The target is D,D-heptose 1,7-bisphosphate phosphatase from Gammaproteobacteria.

Target sequence: MMKVAFLDRDGVINVDNGYVHHRENFVFTEGCTEALQLLEQKGFALIIVTNQSGIGRNYYSEQDYQQLTSWYREQLLQHGIAIAGIYHCPHAPEALCDCRKPAPGLFLQAAAQHDIDFASSIMIGDKQSDAEAATAAGIRHSYLLGPACGASTKKQPQYASLLDCVRNII

Starting antibody Fv, numbered sequentially along each chain: VH: EVKLEESGGGLVQPGGSMKLSCAASGFTGKIPSIDWVRQSPEKGLEWVAEIISNSDSYAIHYAESVKGRFTVSRDDSKSSVYLQMNSLRAEDTGIYYCSGNKLYYWGQGTLVTVSA VL: QVVLTQSPGIMSASPGEKVTITCSASSSVILIYWFQQKPGTSPKLWIYSTEYLLSGVPARFRGSGSGTSYSLTISRMEAEDAATYYCQQSSSDTVTFGGGTKLEIK

The two are predicted to dock like this:
Amino acid sequence: MMKVAFLDRDGVINVDNGYVHHRENFVFTEGCTEALQLLEQKGFALIIVTNQSGIGRNYYSEQDYQQLTSWYREQLLQHGIAIAGIYHCPHAPEALCDCRKPAPGLFLQAAAQHDIDFASSIMIGDKQSDAEAATAAGIRHSYLLGPACGASTKKQPQYASLLDCVRNII
Amino acid sequence: EVKLEESGGGLVQPGGSMKLSCAASGFTGKIPSIDWVRQSPEKGLEWVAEIISNSDSYAIHYAESVKGRFTVSRDDSKSSVYLQMNSLRAEDTGIYYCSGNKLYYWGQGTLVTVSA
Amino acid sequence: QVVLTQSPGIMSASPGEKVTITCSASSSVILIYWFQQKPGTSPKLWIYSTEYLLSGVPARFRGSGSGTSYSLTISRMEAEDAATYYCQQSSSDTVTFGGGTKLEIK
Repeated sequence: MMKVAFLDRDGVINVDNGYVHHRENFVFTEGCTEALQLLEQKGFALIIVTNQSGIGRNYYSEQDYQQLTSWYREQLLQHGIAIAGIYHCPHAPEALCDCRKPAPGLFLQAAAQHDIDFASSIMIGDKQSDAEAATAAGIRHSYLLGPACGASTKKQPQYASLLDCVRNII
Repeated sequence: EVKLEESGGGLVQPGGSMKLSCAASGFTGKIPSIDWVRQSPEKGLEWVAEIISNSDSYAIHYAESVKGRFTVSRDDSKSSVYLQMNSLRAEDTGIYYCSGNKLYYWGQGTLVTVSA
Repeated sequence: QVVLTQSPGIMSASPGEKVTITCSASSSVILIYWFQQKPGTSPKLWIYSTEYLLSGVPARFRGSGSGTSYSLTISRMEAEDAATYYCQQSSSDTVTFGGGTKLEIK
């Protein structure tokens, strides 16, 4: 069974400038490649789970999303980082789908393709809905990225950057 | 453009020693990882060793067939990785490649022949 | 130590034929990589993370599998596909290759 680090895309992998769908606007977060390499060294497979409501809102197409995804996946590969899977919810929030975080559907899609040990897996996101989706899927440990002043919630540890977060994972 | 170039191969007698070099260029920042992979007609591709960079240290791993005889080192000031090969055997004959970033980039290889 | 066993060791295929090369692992692995090598050249990464083709790899190639059983498939053999193919896996401290499959045209 796989031990997985599940990762949100926007605000975790790339700088979140809203509805990022062209590679010209896709900027890796500071320390991202080093953080992902460190997760692999700690024995985690890497899976990305992302809400992409811009598709359902018609701000960009599924093809736009797939072209960007193929590009950044190969950029990570060039740094020696293997993403085992990438799963997205294309729906607008009003669509009442079962895949949009905080529902656990994207995690369950990953489990349909991989033999995942959720109990030993982790989630790193930048929104509470990431942690809620992970908990619903059976993940015990979630981490949030964001300003240190947001550390008022005691449910999940909070870190300023992905690299700082990963350095504190046992 | 990332480039890897092996050098230092040649003919050596069994029990002898040889040092291979891998010169790297085109990486942004320091070289994150280098693997040595050898190839022979009998065995095909065979992983030999790796050196993985993290922070101010390196993780180094060896295949069982070379452990204790081969040593990987690096010199970041020369952008180079080295493979010191001691107690060489006929079975060590092959083309030696250096490969970067978890086998994404490959050099052209250097031939090592261990023969009496 | 994970042992990767490729089958067949050598095969020939006519243009247009479907080709399947298998890679069996002695214990479960997470991801398999495939390399293509032509005579006189270095290996090239061809398929990564089991199923993804590198840019420039023809769409007729497919990677698949899970657990201990993996394959590389060419839907319609072309002459340029003649090469030796290696599967590869990594653990935290070891890297292993399959023994290779030499694919010949005709």

All structures and changes in binding described here are predictions from computation, and none has been measured.

## Step 1: H:I52L, H:Y104R and L:L54V

Where H:I52L, H:Y104R and L:L54V are made together, the predicted affinity falls sharply, and the starting design stays in place. Here H: and L: mark the binder's heavy and light chains, and residues without a prefix belong to the target.

Originally, H:I52 in CDR-H2 packs against Q41, H:Y104 in CDR-H3 against L77 and Q78, and L:L54 in CDR-L2 against L77. The variant yields no reliable pose. Replacing an aromatic ring with a flexible cation and shortening a leucine could each weaken the packing around L77, but the effects cannot be separated.

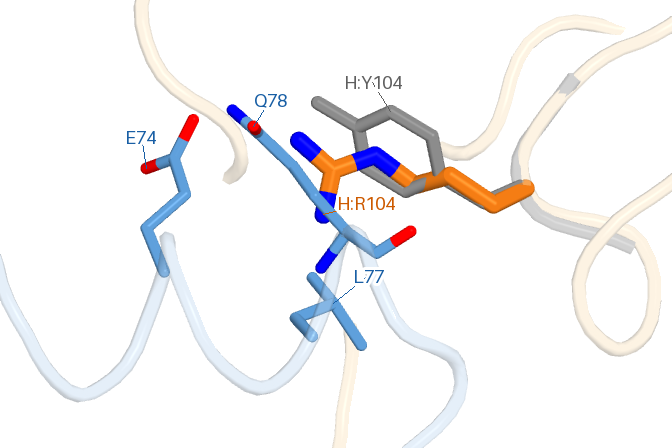
H:Y104R is overlaid on the earlier pose near E74, L77 and Q78, with the old side chain gray, the new one orange and target residues blue. In every panel, a dashed line is a polar contact in that particular model; a bond that most other predictions lack is treated as absent in the text.

## Step 2: H:Y105Q

The binder with H:Y105Q should bind the target more avidly than the starting design, and it becomes the best design so far. This CDR-H3 position only grazes Q78, whether it holds tyrosine or glutamine. Nearby, H:N101 gains packing against Q78. The smaller side chain may let the loop settle differently, although its own contacts do not explain the gain.

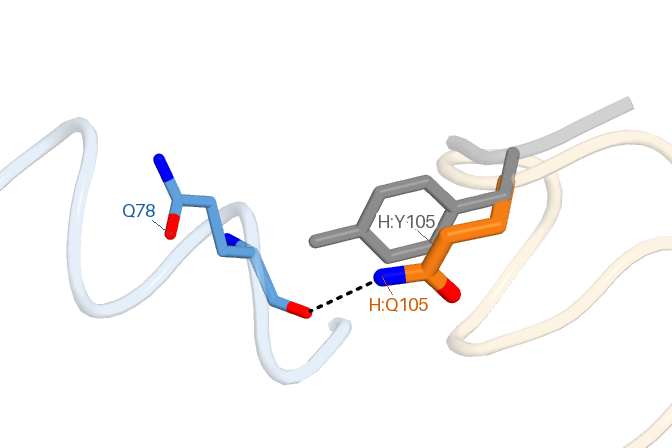
H:Y105Q is shown beside Q78.

## Step 3: H:S53K, H:D56N and L:L31N

The sequence containing H:S53K, H:D56N and L:L31N is predicted to bind much more loosely than the best design so far, and is set aside. In CDR-H2, H:S53 only brushes Q41, whereas H:K53 hydrogen-bonds to it through its own backbone. H:D56 lies just within reach of R167, and the neutral H:N56 has no lasting contact. In CDR-L1, L:L31 trades a faint contact with A82 for an asparagine hydrogen bond to the A84 backbone.

Meanwhile, H:N101 gains packing on G80, but H:N54 leaves Q41 and H:S55 loses its hydrogen bond to E34. The new bonds may not make up for a disturbed CDR-H2 or the loss of a hydrophobic side chain, though no single mutation can be blamed.

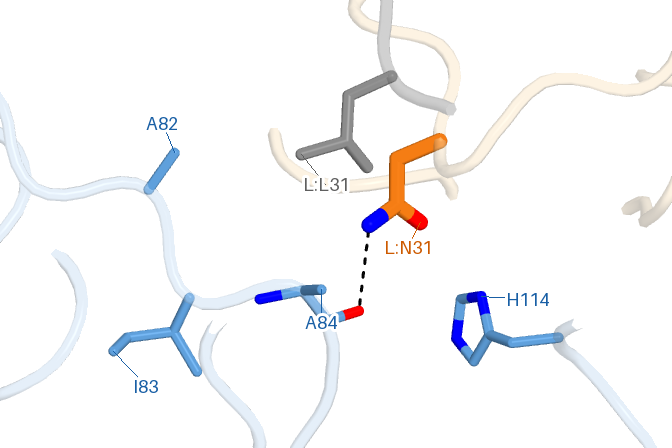
L:L31N is shown with A82, I83, A84 and H114.

## Step 4: H:N101D

If H:N101D is engineered into this binder, the target is expected to find it a far looser partner, so the mutation is dropped. H:N101 in CDR-H3 hydrogen-bonds to the Q78 backbone and packs against Q78 and H79. With aspartate, the complex cannot be placed with confidence. The side chains are almost the same shape, but aspartate cannot donate a hydrogen bond. A negative charge facing a backbone carbonyl is a plausible cause.

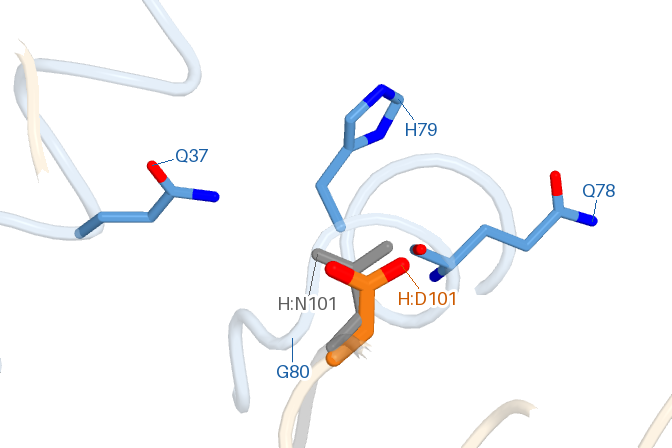
H:N101D is overlaid on the earlier pose near Q37, Q78, H79 and G80.

## Step 5: L:Y48L

For L:Y48L, the prediction is greatly reduced binding, and tyrosine is retained. Although L:Y48 is a framework residue, it lies against R73 and L77 on a target helix. The leucine variant has no dependable pose. Leucine preserves hydrophobicity, so the result suggests that this site needs the reach or flat face of the tyrosine ring, which suits both arginine and leucine neighbors.

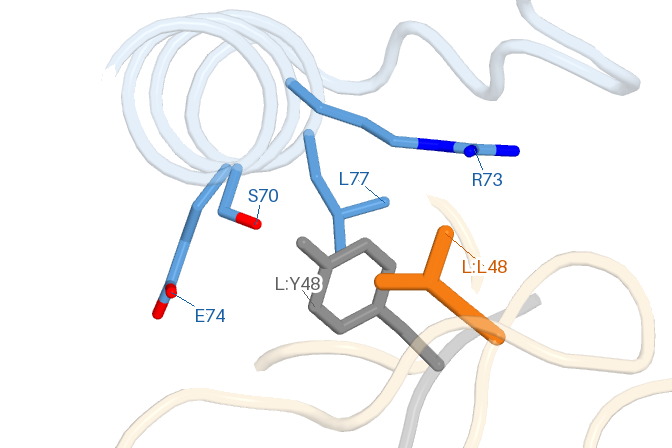
L:Y48L is shown with S70, R73, E74 and L77.

## Step 6: H:P32Y

The computed result for H:P32Y is tighter binding, making this the best design so far. H:P32 in CDR-H1 has no persistent contact with the target. Tyrosine packs against Q37 and G80 and hydrogen-bonds to E40 and the Q37 backbone. Elsewhere, H:D56 gains a salt bridge with R167, while H:N54 stops packing on Q41 and H:N101 on Q78.

The likely benefit is that a large ring fills unused space. Glycine has no side chain, so G80 offers a surface that the ring can approach closely.

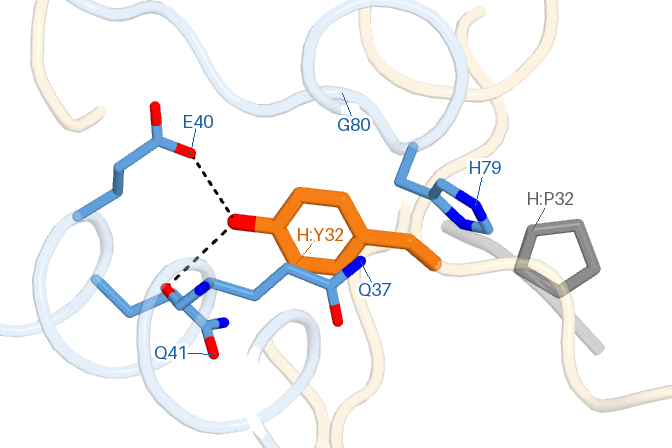
H:P32Y is shown with Q37, E40, Q41, H79 and G80.

## Step 7: H:Y104Q

With H:Y104Q, the modelled affinity slips, and the mutation is not kept. H:Y104 packs against L77 and Q78 and hydrogen-bonds to Q78. Glutamine keeps only the L77 contact, and the salt bridge between H:D56 and R167 also disappears. Tyrosine appears to suit this site by covering adjacent helix residues while supplying a polar tip, a reading consistent with the arginine variant in step 1.

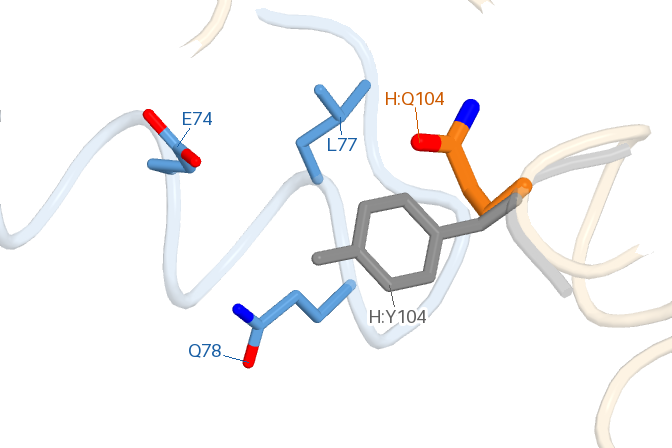
H:Y104Q is shown with E74, L77 and Q78.

## Step 8: L:I30Y

The binder with L:I30Y should bind about as avidly as the best design so far, which therefore stands. L:I30 in CDR-L1 packs against M2. Tyrosine keeps that contact, extends it to M1 and hydrogen-bonds to the M1 backbone. H:Q105 and L:S49 gain hydrogen bonds to the backbones of Q78 and I83, respectively, but H:D56 loses its salt bridge with R167. These changes may cancel, or contacts with a potentially mobile chain end may be worth little.

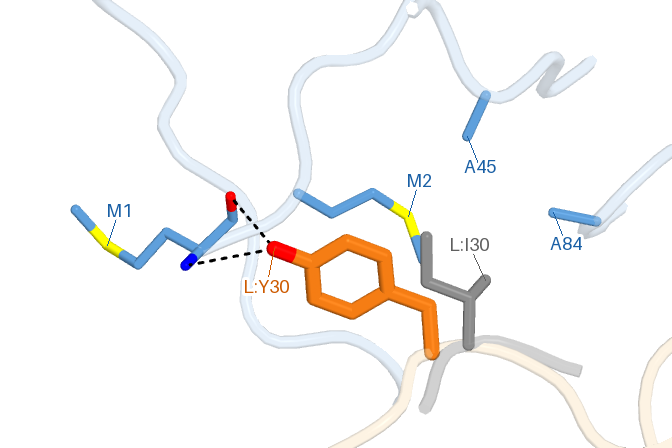
L:I30Y is shown with M1, M2, A45 and A84.

## Step 9: H:Y32Q

The sequence containing H:Y32Q is predicted to bind more loosely, so H:Y32 stays. Glutamine still packs against Q37, but gives up the tyrosine's contact with G80 and its hydrogen bonds to E40 and the Q37 backbone. H:S55 and H:D56 also lose their polar interactions with R167.

New contacts from H:N54 to Q41, H:K102 to E40 and L:S49 to I83 do not appear to compensate. The comparison suggests that polarity alone is insufficient at H:32 and that the ring matters.

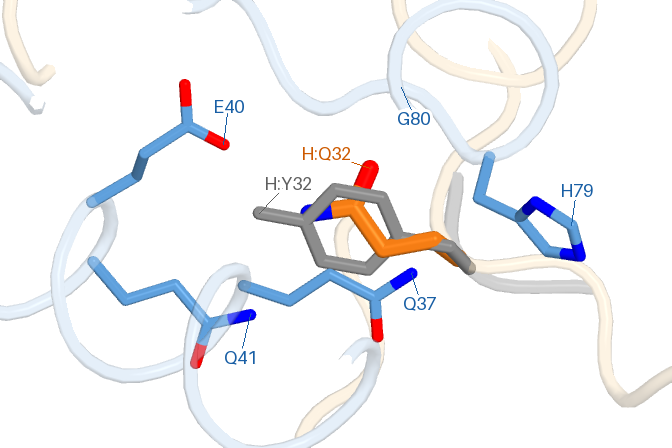
H:Y32Q is shown with Q37, E40, Q41, H79 and G80.

## Step 10: H:Y32R, H:D56L and H:K102N

If H:Y32R, H:D56L and H:K102N are introduced together, the target should find the binder a much looser partner, and none is carried forward. H:R32 packs against Q37 and E40, forms a salt bridge with E40 and hydrogen-bonds to the G80 backbone, but lacks the tyrosine's packing on G80. In CDR-H3, H:N102 keeps the lysine's contact with G80 and adds a hydrogen bond to its backbone.

H:L56, however, loses the aspartate's packing and salt bridge with R167. H:S55 also releases R167, and H:I52 leaves Q41. Loss of the ring, detachment of CDR-H2 or both could outweigh the new polar contacts.

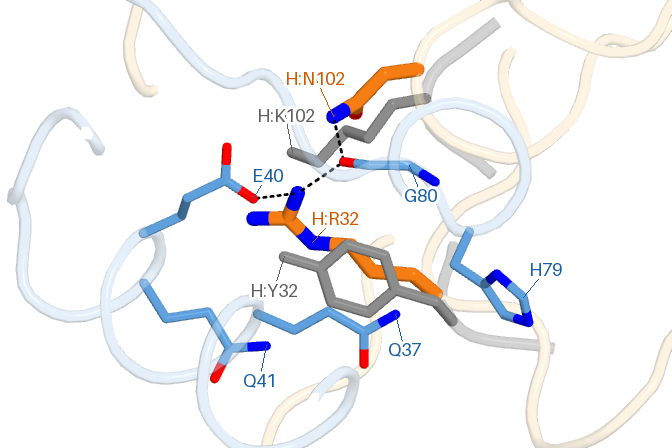
H:Y32R and H:K102N are shown with Q37, E40, Q41, H79 and G80.

## Step 11: L:S55K

The prediction for L:S55K is a large reduction in binding, and serine is retained. L:S55 in CDR-L2 hydrogen-bonds to E74 through both its backbone and its side chain. Lysine scarcely reaches E74 despite its complementary charge, and a new hydrogen bond from L:Y52 to R73 does not make up the difference. The site probably depends on a short side chain that lets the hydroxyl and backbone meet the carboxylate together.

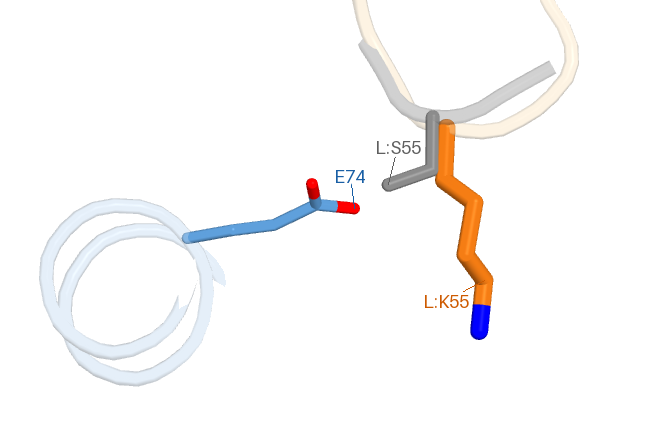
L:S55K is shown beside E74.

## Step 12: H:S55W

Computed binding is essentially unaltered by H:S55W, and the mutation is not adopted. H:S55 in CDR-H2 hydrogen-bonds to R167, whereas tryptophan packs against E34, L38 and R167. H:Q105 also gains a hydrogen bond to the Q78 backbone. There seems to be room for a large ring here, but its packing may only repay the lost polar interaction.

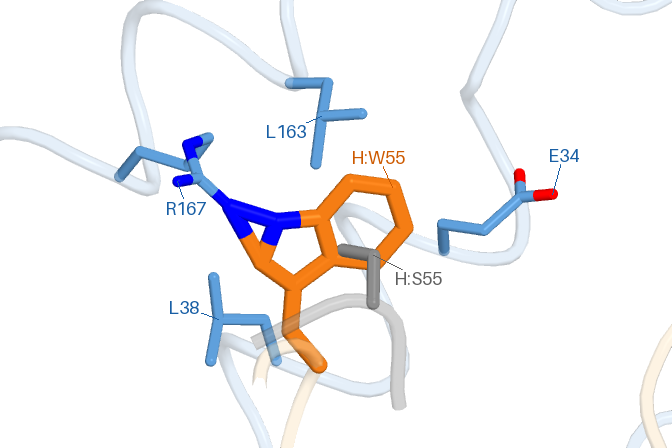
H:S55W is shown with E34, L38, L163 and R167.

## Step 13: L:L53T

Where L:L53T is made, the predicted affinity is preserved, and the best design so far is unchanged. L:L53 in CDR-L2 has only a glancing contact with E74, and threonine has no consistent contact. L:S49 gains a hydrogen bond to the I83 backbone and L:L54 packs on L77, without evident net benefit. The position appears peripheral, which would explain its tolerance of a smaller, polar residue.

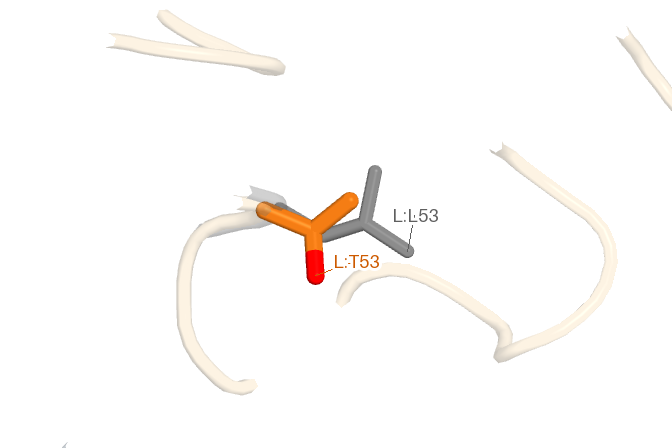
L:L53T is shown with no target residue close enough to be drawn.

## Step 14: H:S53K, H:Q105Y and L:I30Y

The binder with H:S53K, H:Q105Y and L:I30Y should bind more avidly than the best design so far, and replaces it. Neither serine nor lysine at H:53 makes a stable contact here, and the restored H:Y105 only grazes Q78, as glutamine does. L:Y30 again adds packing and a hydrogen bond at M1 to the existing M2 contact.

New hydrogen bonds link H:N54 to Q37, H:Y104 to E74 and L:S49 to the I83 backbone. H:S55 releases R167, and H:Y32 loses its bonds to E40 and the Q37 backbone while staying packed on Q37 and G80. L:I30Y alone is neutral, the opposite change at H:105 helps in step 2, and H:S53K belongs to a much poorer variant in step 3. The gain therefore seems to depend on context and cannot be assigned to one mutation.

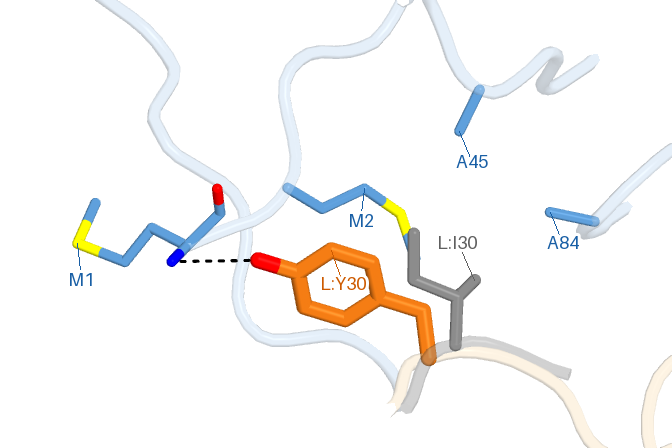
L:I30Y is shown with M1, M2, A45 and A84.

## Step 15: H:Y32D, H:N54T and H:A59Y

The sequence containing H:Y32D, H:N54T and H:A59Y is predicted to bind far more loosely, and is discarded. H:Y32 packs against Q37 and G80 and now hydrogen-bonds to Q41, whereas aspartate makes only a hydrogen bond to Q37. In CDR-H2, H:T54 gives up the asparagine's bond to Q37 and merely brushes Q41. H:Y59 packs against Q41, where alanine has no regular contact.

H:D56 also loses its packing on L38 and R167, and H:Y104 its bond to E74. The outcome fits a need for the ring at H:32, although the other mutations may contribute.

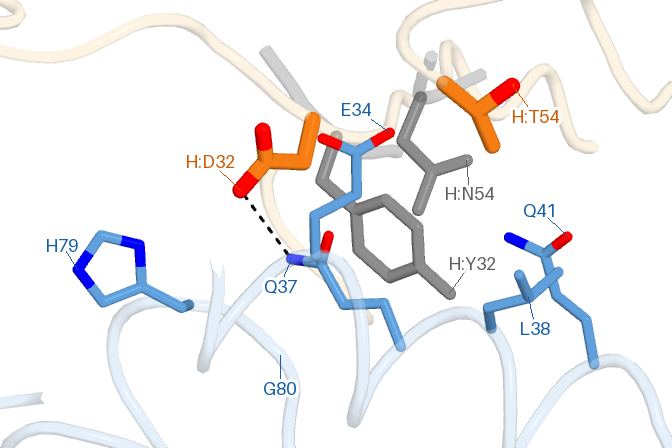
H:Y32D and H:N54T are shown with E34, Q37, L38, Q41, H79 and G80.

## What the predictions favor

The best design overall comes from step 14. It differs from the start by H:P32Y, H:S53K and L:I30Y and is predicted to bind far more tightly, with a confidently modelled interface.

Final sequence: VH: EVKLEESGGGLVQPGGSMKLSCAASGFTGKIYSIDWVRQSPEKGLEWVAEIIKNSDSYAIHYAESVKGRFTVSRDDSKSSVYLQMNSLRAEDTGIYYCSGNKLYYWGQGTLVTVSA VL: QVVLTQSPGIMSASPGEKVTITCSASSSVYLIYWFQQKPGTSPKLWIYSTEYLLSGVPARFRGSGSGTSYSLTISRMEAEDAATYYCQQSSSDTVTFGGGTKLEIK

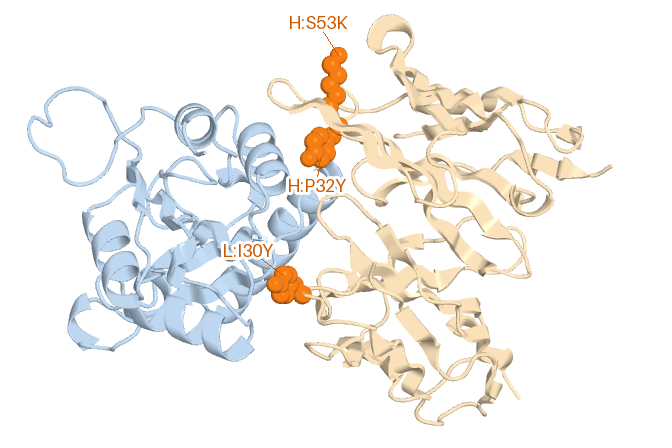
The final complex is shown with the target pale blue, the binder pale orange and the side chains that differ from the start as orange spheres.

The predictions favor tyrosines at H:32 against Q37 and G80, at H:104 against L77 and Q78, and at L:48 against R73 and L77. They also favor precisely placed, neutral hydrogen-bond donors: asparagine at H:101 for the Q78 backbone and serine at L:55 for E74. Aspartate at H:56 suits R167, although it is only ever replaced alongside other mutations. H:55, L:30 and L:53 tolerate the substitutions tried, with no clear gain from any alone.

The changes to avoid are smaller or nonaromatic replacements for the key tyrosines, a negative charge at H:101 and a long side chain at L:55. Against this target, extra contacts or a complementary charge do not by themselves improve predicted binding, particularly when they displace a well-packed ring or a short-range hydrogen bond.